Side-chain substitutions in a nanobody against a DUF5615 protein

The target was a bacterial DUF5615 domain-containing protein.

Target sequence: MRDLELRDAEDPEIFEAAKDQKAIVMTKDSDFVDLVERLGSPPQIIWLTCGNTSNAKLREILSETLPKALKILATGETLVEISGD

Starting nanobody, numbered sequentially along the chain: EVQLVESGGGLVQPGGSLRLSCAASGRTSSTYSMAWFRQAPGQEREFVAGIIIEYGIILYADSVRGRFTNSRDNSKNTLYLQMNSLRAEDTAVYYCAADEDDDNDSLTDPEYYDYWGQGTLVTVSS

Structure prediction before any mutation:
Amino acid sequence: MRDLELRDAEDPEIFEAAKDQKAIVMTKDSDFVDLVERLGSPPQIIWLTCGNTSNAKLREILSETLPKALKILATGETLVEISGD
Amino acid sequence: EVQLVESGGGLVQPGGSLRLSCAASGRTSSTYSMAWFRQAPGQEREFVAGIIIEYGIILYADSVRGRFTNSRDNSKNTLYLQMNSLRAEDTAVYYCAADEDDDNDSLTDPEYYDYWGQGTLVTVSS
């Protein structure tokens, strides 16, 4: 499973790489989500809106939610939000 | 058996906002997912927004992402759709739907949903 945790300053470069590879990008960054909404898919996006969590807690949330999110993206959707609630 | 009742529809100018509510009653503890669909005259039902309740997984149709916000109040078993920046093409009857079956992951397919509300009309007109 590809897991890219990236900062705002590198968003355009990450977008180009992910687009070329038709990757799924996992991010908390709303600016990157806005970029994909403007420019379209690929890449597909998993947008994490779980609030302030440690990486360890985030991985715990994702162990339950990620398989389901990936199935939804496989149907052709471009963006899925995981709030963790 | 789950019953769904939508409210909040009405007439609004382009660029305006509305908030739709879908109150769920009955055996709501077994509800797996809920969604909003809409249907304009002469069109098929179109997915708008959905949520898988247990996982907090949220999905929007591309045409509404950024303008509409799907949210849920678990204490009242109520799904909300906050609609901002409304456009004429958003004119439709909006339906709330609920599904109890966790076997399939297609949130966008209306055949997937077991329960439906009566619909609430949203008209966006200048």
């Amino acid at each position: 499973m590809r897991d890219l945790e990236l900062r705002d300053a590198e968003d355009p470069e990450i977008f180009e790489a992910a687009k070329d590879q038709k990757a799924i990008v996992m991010t908390k960054d709303s600016d990157f989500v806005d970029l994909v909404e403007r420019l379209g898919s690929p890449p597909q996006i998993i947008w994490l809106t779980c609030g302030n969590t440690s990486n360890a807690k985030l991985r715990e949330i994702l162990s339950e939610t990620l398989p389901k999110a990936l199935k939804i993206l496989a149907t052709g959707e471009t963006l899925v939000e995981i709030s963790g609630d | 058996e789950v019953q769904l009742v939508e409210s909040g529809g009405g007439l609004v100018q382009p660029g305006g906002s509305l908030r739709l509510s879908c109150a769920a009653s009955g055996r709501t503890s077994s509800t797996y997912s809920m969604a909003w669909f809409r249907q304009a005259p002469g069109q098929e039902r179109e997915f708008v927004a959905g949520i898988i309740i247990e996982y907090g997984i949220i999905l929007y149709a591309d045409s509404v992402r950024g303008r509409f916000t799907n949210s849920r109040d678990n204490s009242k078993n109520t799904l909300y759709l906050q609609m901002n920046s409304l456009r004429a093409e958003d004119t439709a009857v909006y339906y709330c739907a609920a599904d109890e079956d966790d076997d399939n992951d297609s949130l966008t397919d209306p055949e997937y949903y077991d329960y439906w509300g009566q619909g609430t009309l949203v008209t966006v007109s200048s």

All structures and binding outcomes described here were computed rather than measured.

Design 1 made the substitutions Tyr32Asn, Ile58Val, Leu59Arg and Asp102Glu in the starting nanobody, and computed binding went down sharply. Originally, binder Tyr32 hydrogen-bonded to target Lys68, binder Ile58 paired backbones with target Glu81, and binder Leu59 rested against target Glu77. The variant could not be placed reliably, leaving the cause unclear, and the start remained the running best.

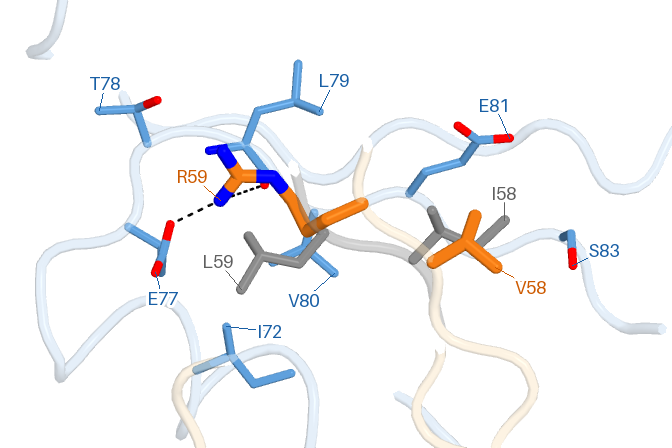
Leu59Arg and Ile58Val near target Glu77 and Glu81, with old side chains gray, new ones orange and target residues blue. Each close-up shows one of several predicted models, with close polar atoms joined by dashes; some don't hold up in repeat predictions, and the text doesn't count them.

Design 2 introduced Gly56Asn, Ile58Leu, Asp105Tyr and Ser106Phe, and predicted affinity was higher. In the binder's CDR2 loop, Asn56 and Leu58 kept the backbone hydrogen bonds to target Ser83 and Glu81, while Asn56 also reached target Asp85. In CDR3, Tyr105 traded a salt bridge with target Lys68 for packing along the target's helical Lys68, Lys71 and Ile72, and Phe106 met target Thr75. The rings plausibly buried more surface, though no substitution could be credited alone. This became the running best.

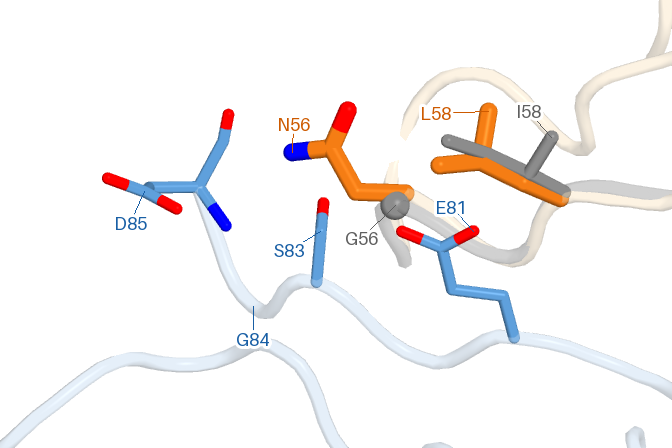
Gly56Asn and Ile58Leu beside target Glu81, Ser83 and Asp85.

With Leu58Met and Leu107Tyr in design 3, the modelled interface deteriorated severely. The binder's two leucines had lain against target Glu81 and Ile72, respectively. No dependable pose emerged, so crowding by the larger tyrosine was only one possible explanation.

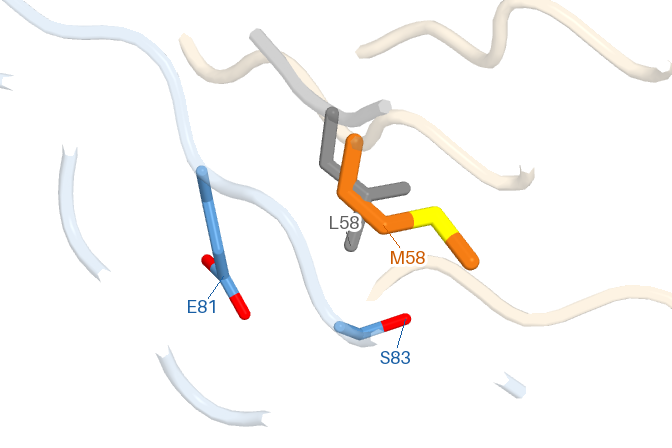
Leu58Met overlaid on the earlier pose, near target Glu81 and Ser83.

Design 4 combined Ile52Lys, Tyr55Arg, Leu59Gly and Tyr105Arg, and predicted affinity was far lower. Binder Tyr55 had covered target Glu64, Thr65 and Lys68, and binder Tyr105 had touched target Lys68 and Lys71. The new contacts were uncertain, but adding positive charge near those lysines may have replaced packing with repulsion.

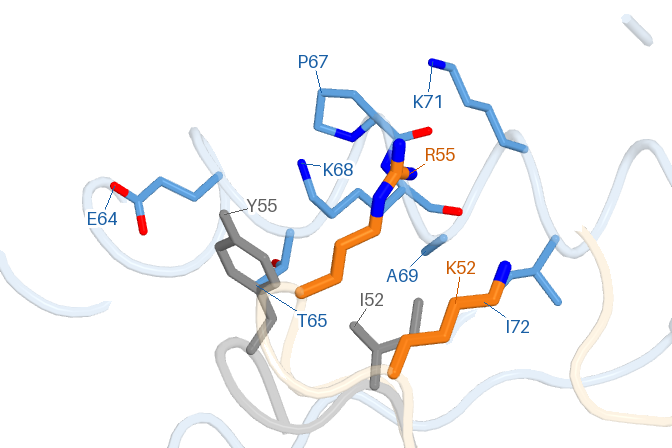
Tyr55Arg and Ile52Lys overlaid on the earlier pose, near target Glu64, Thr65, Lys68 and Ile72.

Design 5 carried Ile57Trp, Leu58Lys, Tyr105Glu and Leu107Val; computed binding went down steeply. Binder Ile57 had fitted against target Thr65 and Lys68, where tryptophan may have been too bulky, while a shorter Val107 might have fallen short of target Ile72. Without a trustworthy complex, neither idea could be checked.

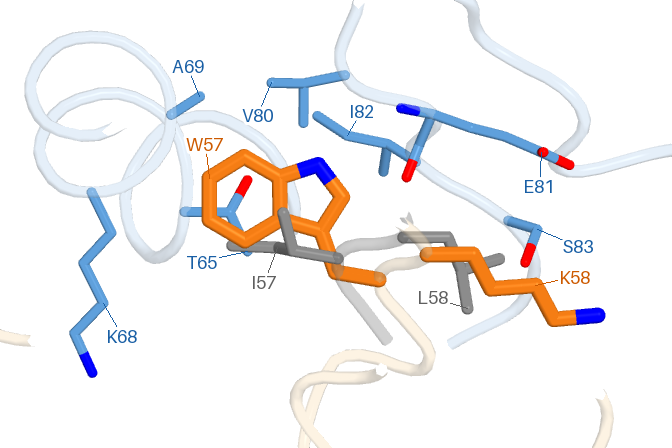
Ile57Trp and Leu58Lys among target Thr65, Lys68, Val80 and Glu81.

In design 6, Tyr55Asp, Asn56Asp, Ile57Leu and Leu107Arg gave a much lower predicted affinity. The binder's placement was unresolved. Judging from the old contacts, its new aspartates could have been repelled by target Glu64 and Asp85, and its arginine was probably a poor partner for the target's nonpolar Ile72.

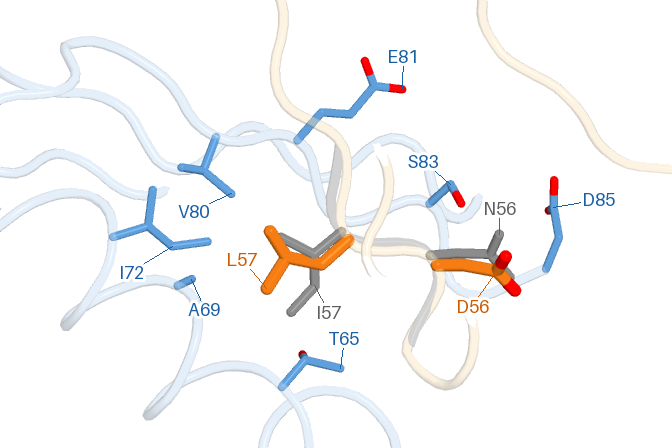
Ile57Leu and Asn56Asp near target Thr65, Val80, Ser83 and Asp85.

Design 7 brought together Tyr32Arg, Tyr55Trp, Asp103Asn and Leu107Glu, and the modelled interface deteriorated greatly. Binder Tyr32 and Asp103 had contributed little contact in the running best. Disturbed packing at binder positions 55 and 107 therefore seemed a likelier cause, although there was no reliable structure to confirm it.

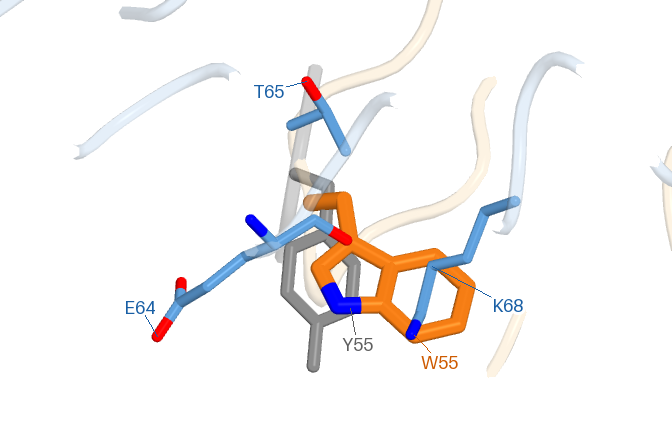
Tyr55Trp overlaid on the earlier pose, beside target Glu64, Thr65 and Lys68.

Design 8 contained Asn56Tyr, Leu59Arg, Phe106Leu and Leu107Pro, and computed binding went far down. Binder Pro107 made no lasting contact and Tyr105 lost target Ile72, although binder Arg59 and Leu106 now touched it. Binder Tyr56 lacked the hydrogen bond to target Asp85. Target Glu77 gained salt bridges with binder Arg59 and Arg65 but also came near the binder's like-charged Asp62. The new attractions apparently did not repay the losses.

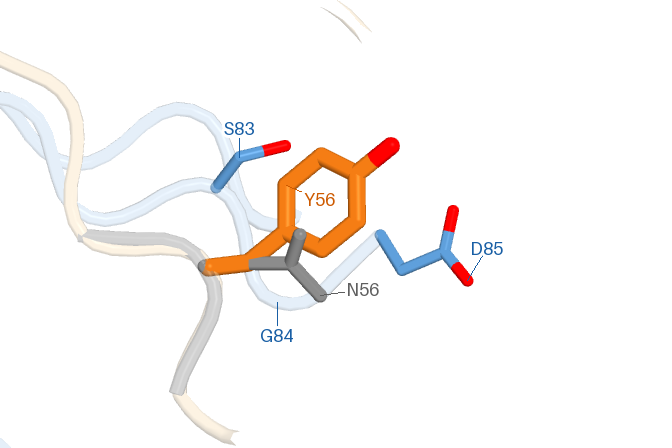
Asn56Tyr beside target Ser83, Gly84 and Asp85.

For design 9, with Tyr105Thr and Phe106Trp, predicted affinity was lower. Binder Thr105 still touched target Lys71 and Ile72 but no longer Lys68, whereas Trp106 kept the contact with target Thr75. The smaller side chain at 105 was thus the likelier cost, even though binder Tyr32 regained its hydrogen bond to target Lys68.

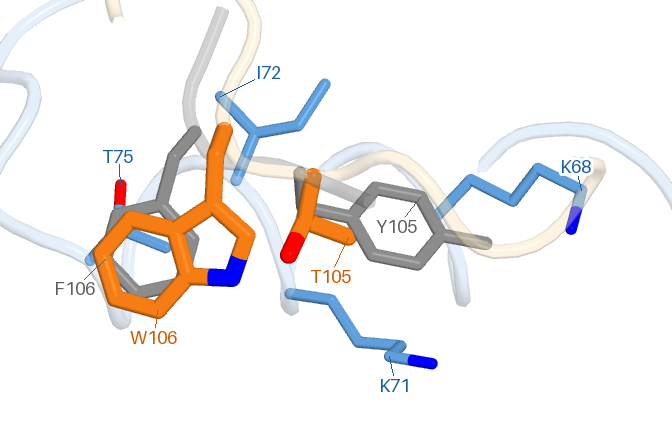
Tyr105Thr and Phe106Trp along target Lys68, Lys71, Ile72 and Thr75.

Design 10 made Leu58Arg, Asp103Pro, Tyr105Val and Phe106Ser, and the modelled interface deteriorated sharply. Binder Arg58 preserved the backbone pairing with target Glu81, but Val105 lost steady contact and Ser106 only grazed target Thr75 and Glu77. Removing both rings may have outweighed gains such as a salt bridge between binder Asp102 and target Lys68.

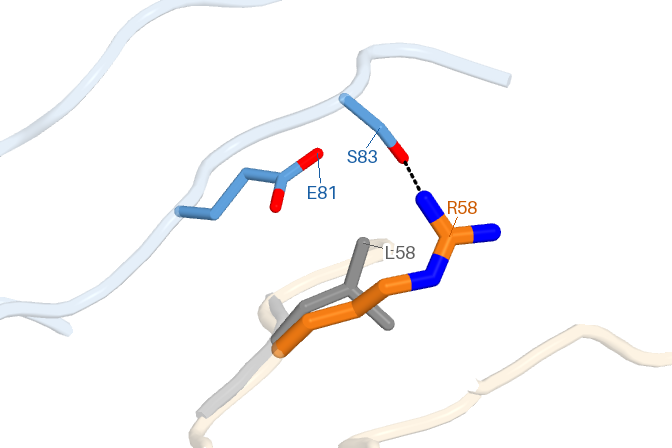
Leu58Arg next to target Glu81 and Ser83.

Design 11 paired Asp102Pro with Tyr105Asp, and computed binding stayed about level. Binder Asp105 gave up target Ile72 but restored the salt bridge to target Lys68, which also hydrogen-bonded to the backbones of binder Pro102 and Asn104. Polar contacts around this lysine seemed able to stand in for aromatic packing. Design 2 remained the running best.

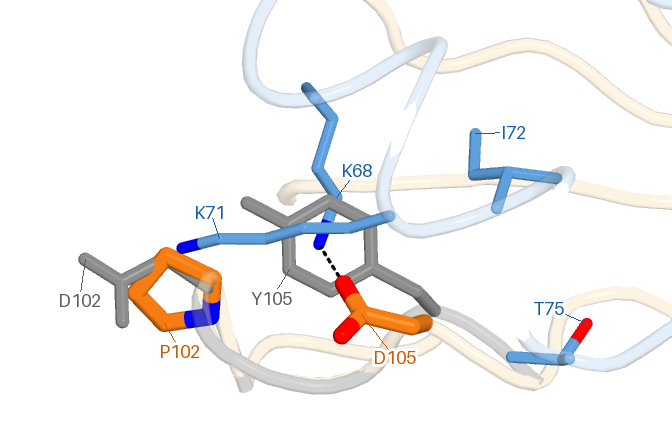
Tyr105Asp and Asp102Pro near target Lys68, Lys71 and Ile72.

Ile52Leu, Ile57Leu, Tyr105His and Phe106Tyr, in design 12, left predicted affinity essentially unchanged. Binder His105 and Tyr106 touched the same target residues as the previous rings. Binder Leu57 additionally reached target Ala69, Val80 and Ile82, and Leu52 settled against target Ile72, while Asn56 lost its packing against target Asp85. The wider contact brought no net benefit, and these substitutions were not kept.

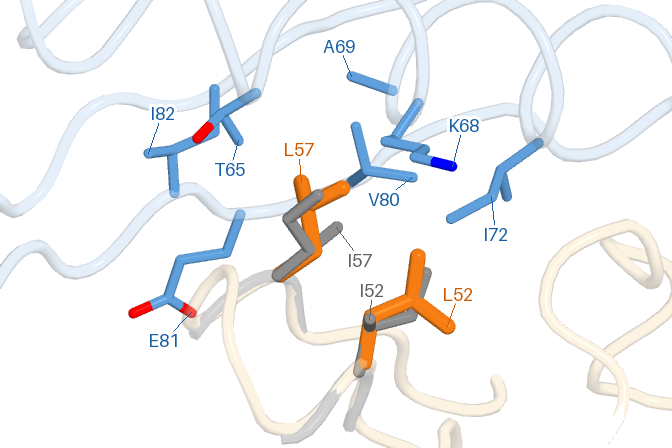
Ile57Leu and Ile52Leu among target Thr65, Ala69, Ile72, Val80 and Ile82.

Design 13 introduced Glu54Asp and Thr108Ser, and computed binding went up. Binder residue 54 had no persistent target contact before or after, and Ser108 hydrogen-bonded to target Glu77 just as threonine had. Each substitution removed one carbon while preserving the functional group, but the contacts did not explain the gain. This became the running best.

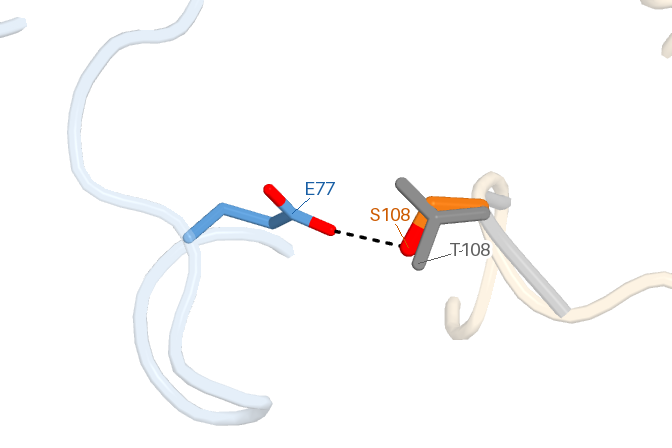
Thr108Ser beside target Glu77.

Design 14 added Ile52Leu, Tyr55Phe, Ile57Val and Leu107His, and predicted affinity was much lower. No convincing pose was found. Binder Leu52 had been tolerated in design 12, so suspicion fell on the lost hydroxyl at 55, the shortened side chain at 57, or the polar histidine replacing leucine against target Ile72.

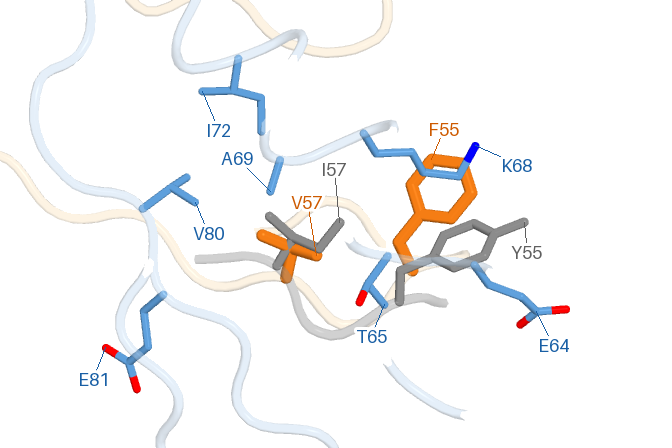
Tyr55Phe and Ile57Val overlaid on the earlier pose, near target Glu64, Thr65 and Lys68.

With Ile57Val, Leu58Val, Tyr105Phe and Leu107Phe in design 15, the modelled interface deteriorated severely. The replaced binder residues had packed against the target's helix and its strand residue Glu81, and the variant had no well-defined position. Because every replacement was nonpolar, the result suggested that shape mattered as well as hydrophobicity.

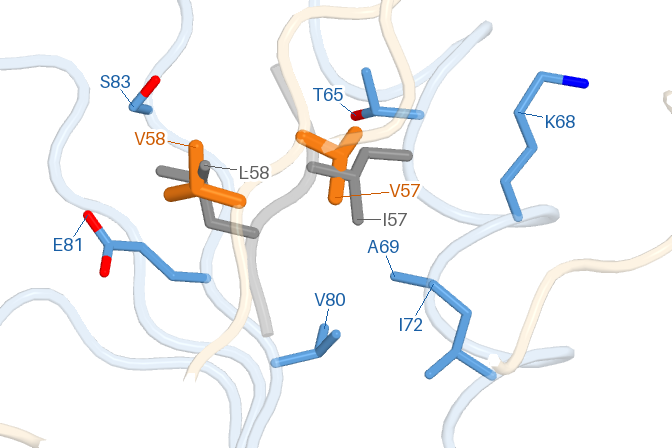
Ile57Val and Leu58Val overlaid on the earlier pose, near target Thr65, Lys68 and Glu81.

Design 16 carried Asn56Ser and Phe106Trp, and computed binding held roughly steady. Binder Ser56 retained the backbone pairing with target Ser83 and hydrogen-bonded to the backbone of target Asp85, while Trp106 still lay against target Thr75. Neither substitution was kept, but tolerance of tryptophan here supported the inference that Thr105 had been the liability in design 9.

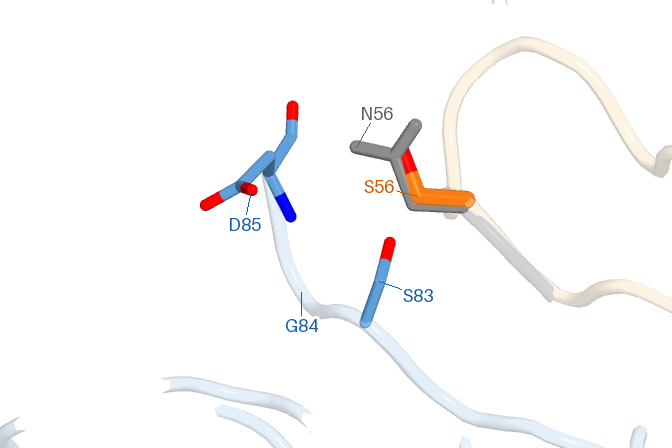
Asn56Ser beside target Ser83, Gly84 and Asp85.

The best overall was design 13, which accumulated Glu54Asp, Gly56Asn, Ile58Leu, Asp105Tyr, Ser106Phe and Thr108Ser. Its predicted affinity was far higher than the starting nanobody's, and its interface was modelled with moderate confidence.

Final sequence: EVQLVESGGGLVQPGGSLRLSCAASGRTSSTYSMAWFRQAPGQEREFVAGIIIDYNILLYADSVRGRFTNSRDNSKNTLYLQMNSLRAEDTAVYYCAADEDDDNYFLSDPEYYDYWGQGTLVTVSS

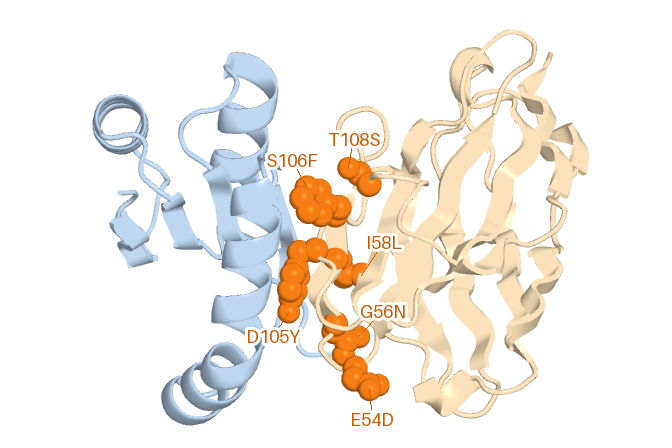
The whole final complex, with the target pale blue, the binder pale orange and side chains that differ from the start as orange spheres.

The predictions favored a binder that engaged both the target's strand and its helix. In CDR2, the backbones of positions 56 and 58 paired with target Ser83 and Glu81, with a small polar asparagine or serine suiting 56 and leucine suiting 58. Binder Tyr55 and an isoleucine or leucine at 57 covered the helix around target Thr65 and Lys68. Binder Leu59 and Ser108 met target Glu77, and framework Arg65 formed a salt bridge with target Glu37. In CDR3, the predictions favored an aromatic ring at 106 against target Thr75, leucine at 107 against target Ile72, and a residue at 105 that engaged target Lys68: tyrosine, or, alongside other substitutions, histidine or aspartate.

The predictions argued against stripping the rings from both 105 and 106, and against loading the packing positions with charge. Every design that replaced binder Tyr55, Leu58, Leu59 or Leu107 had far lower predicted affinity. Those substitutions always came with others, so their individual costs remained unknown, but keeping these side chains was the best-supported choice.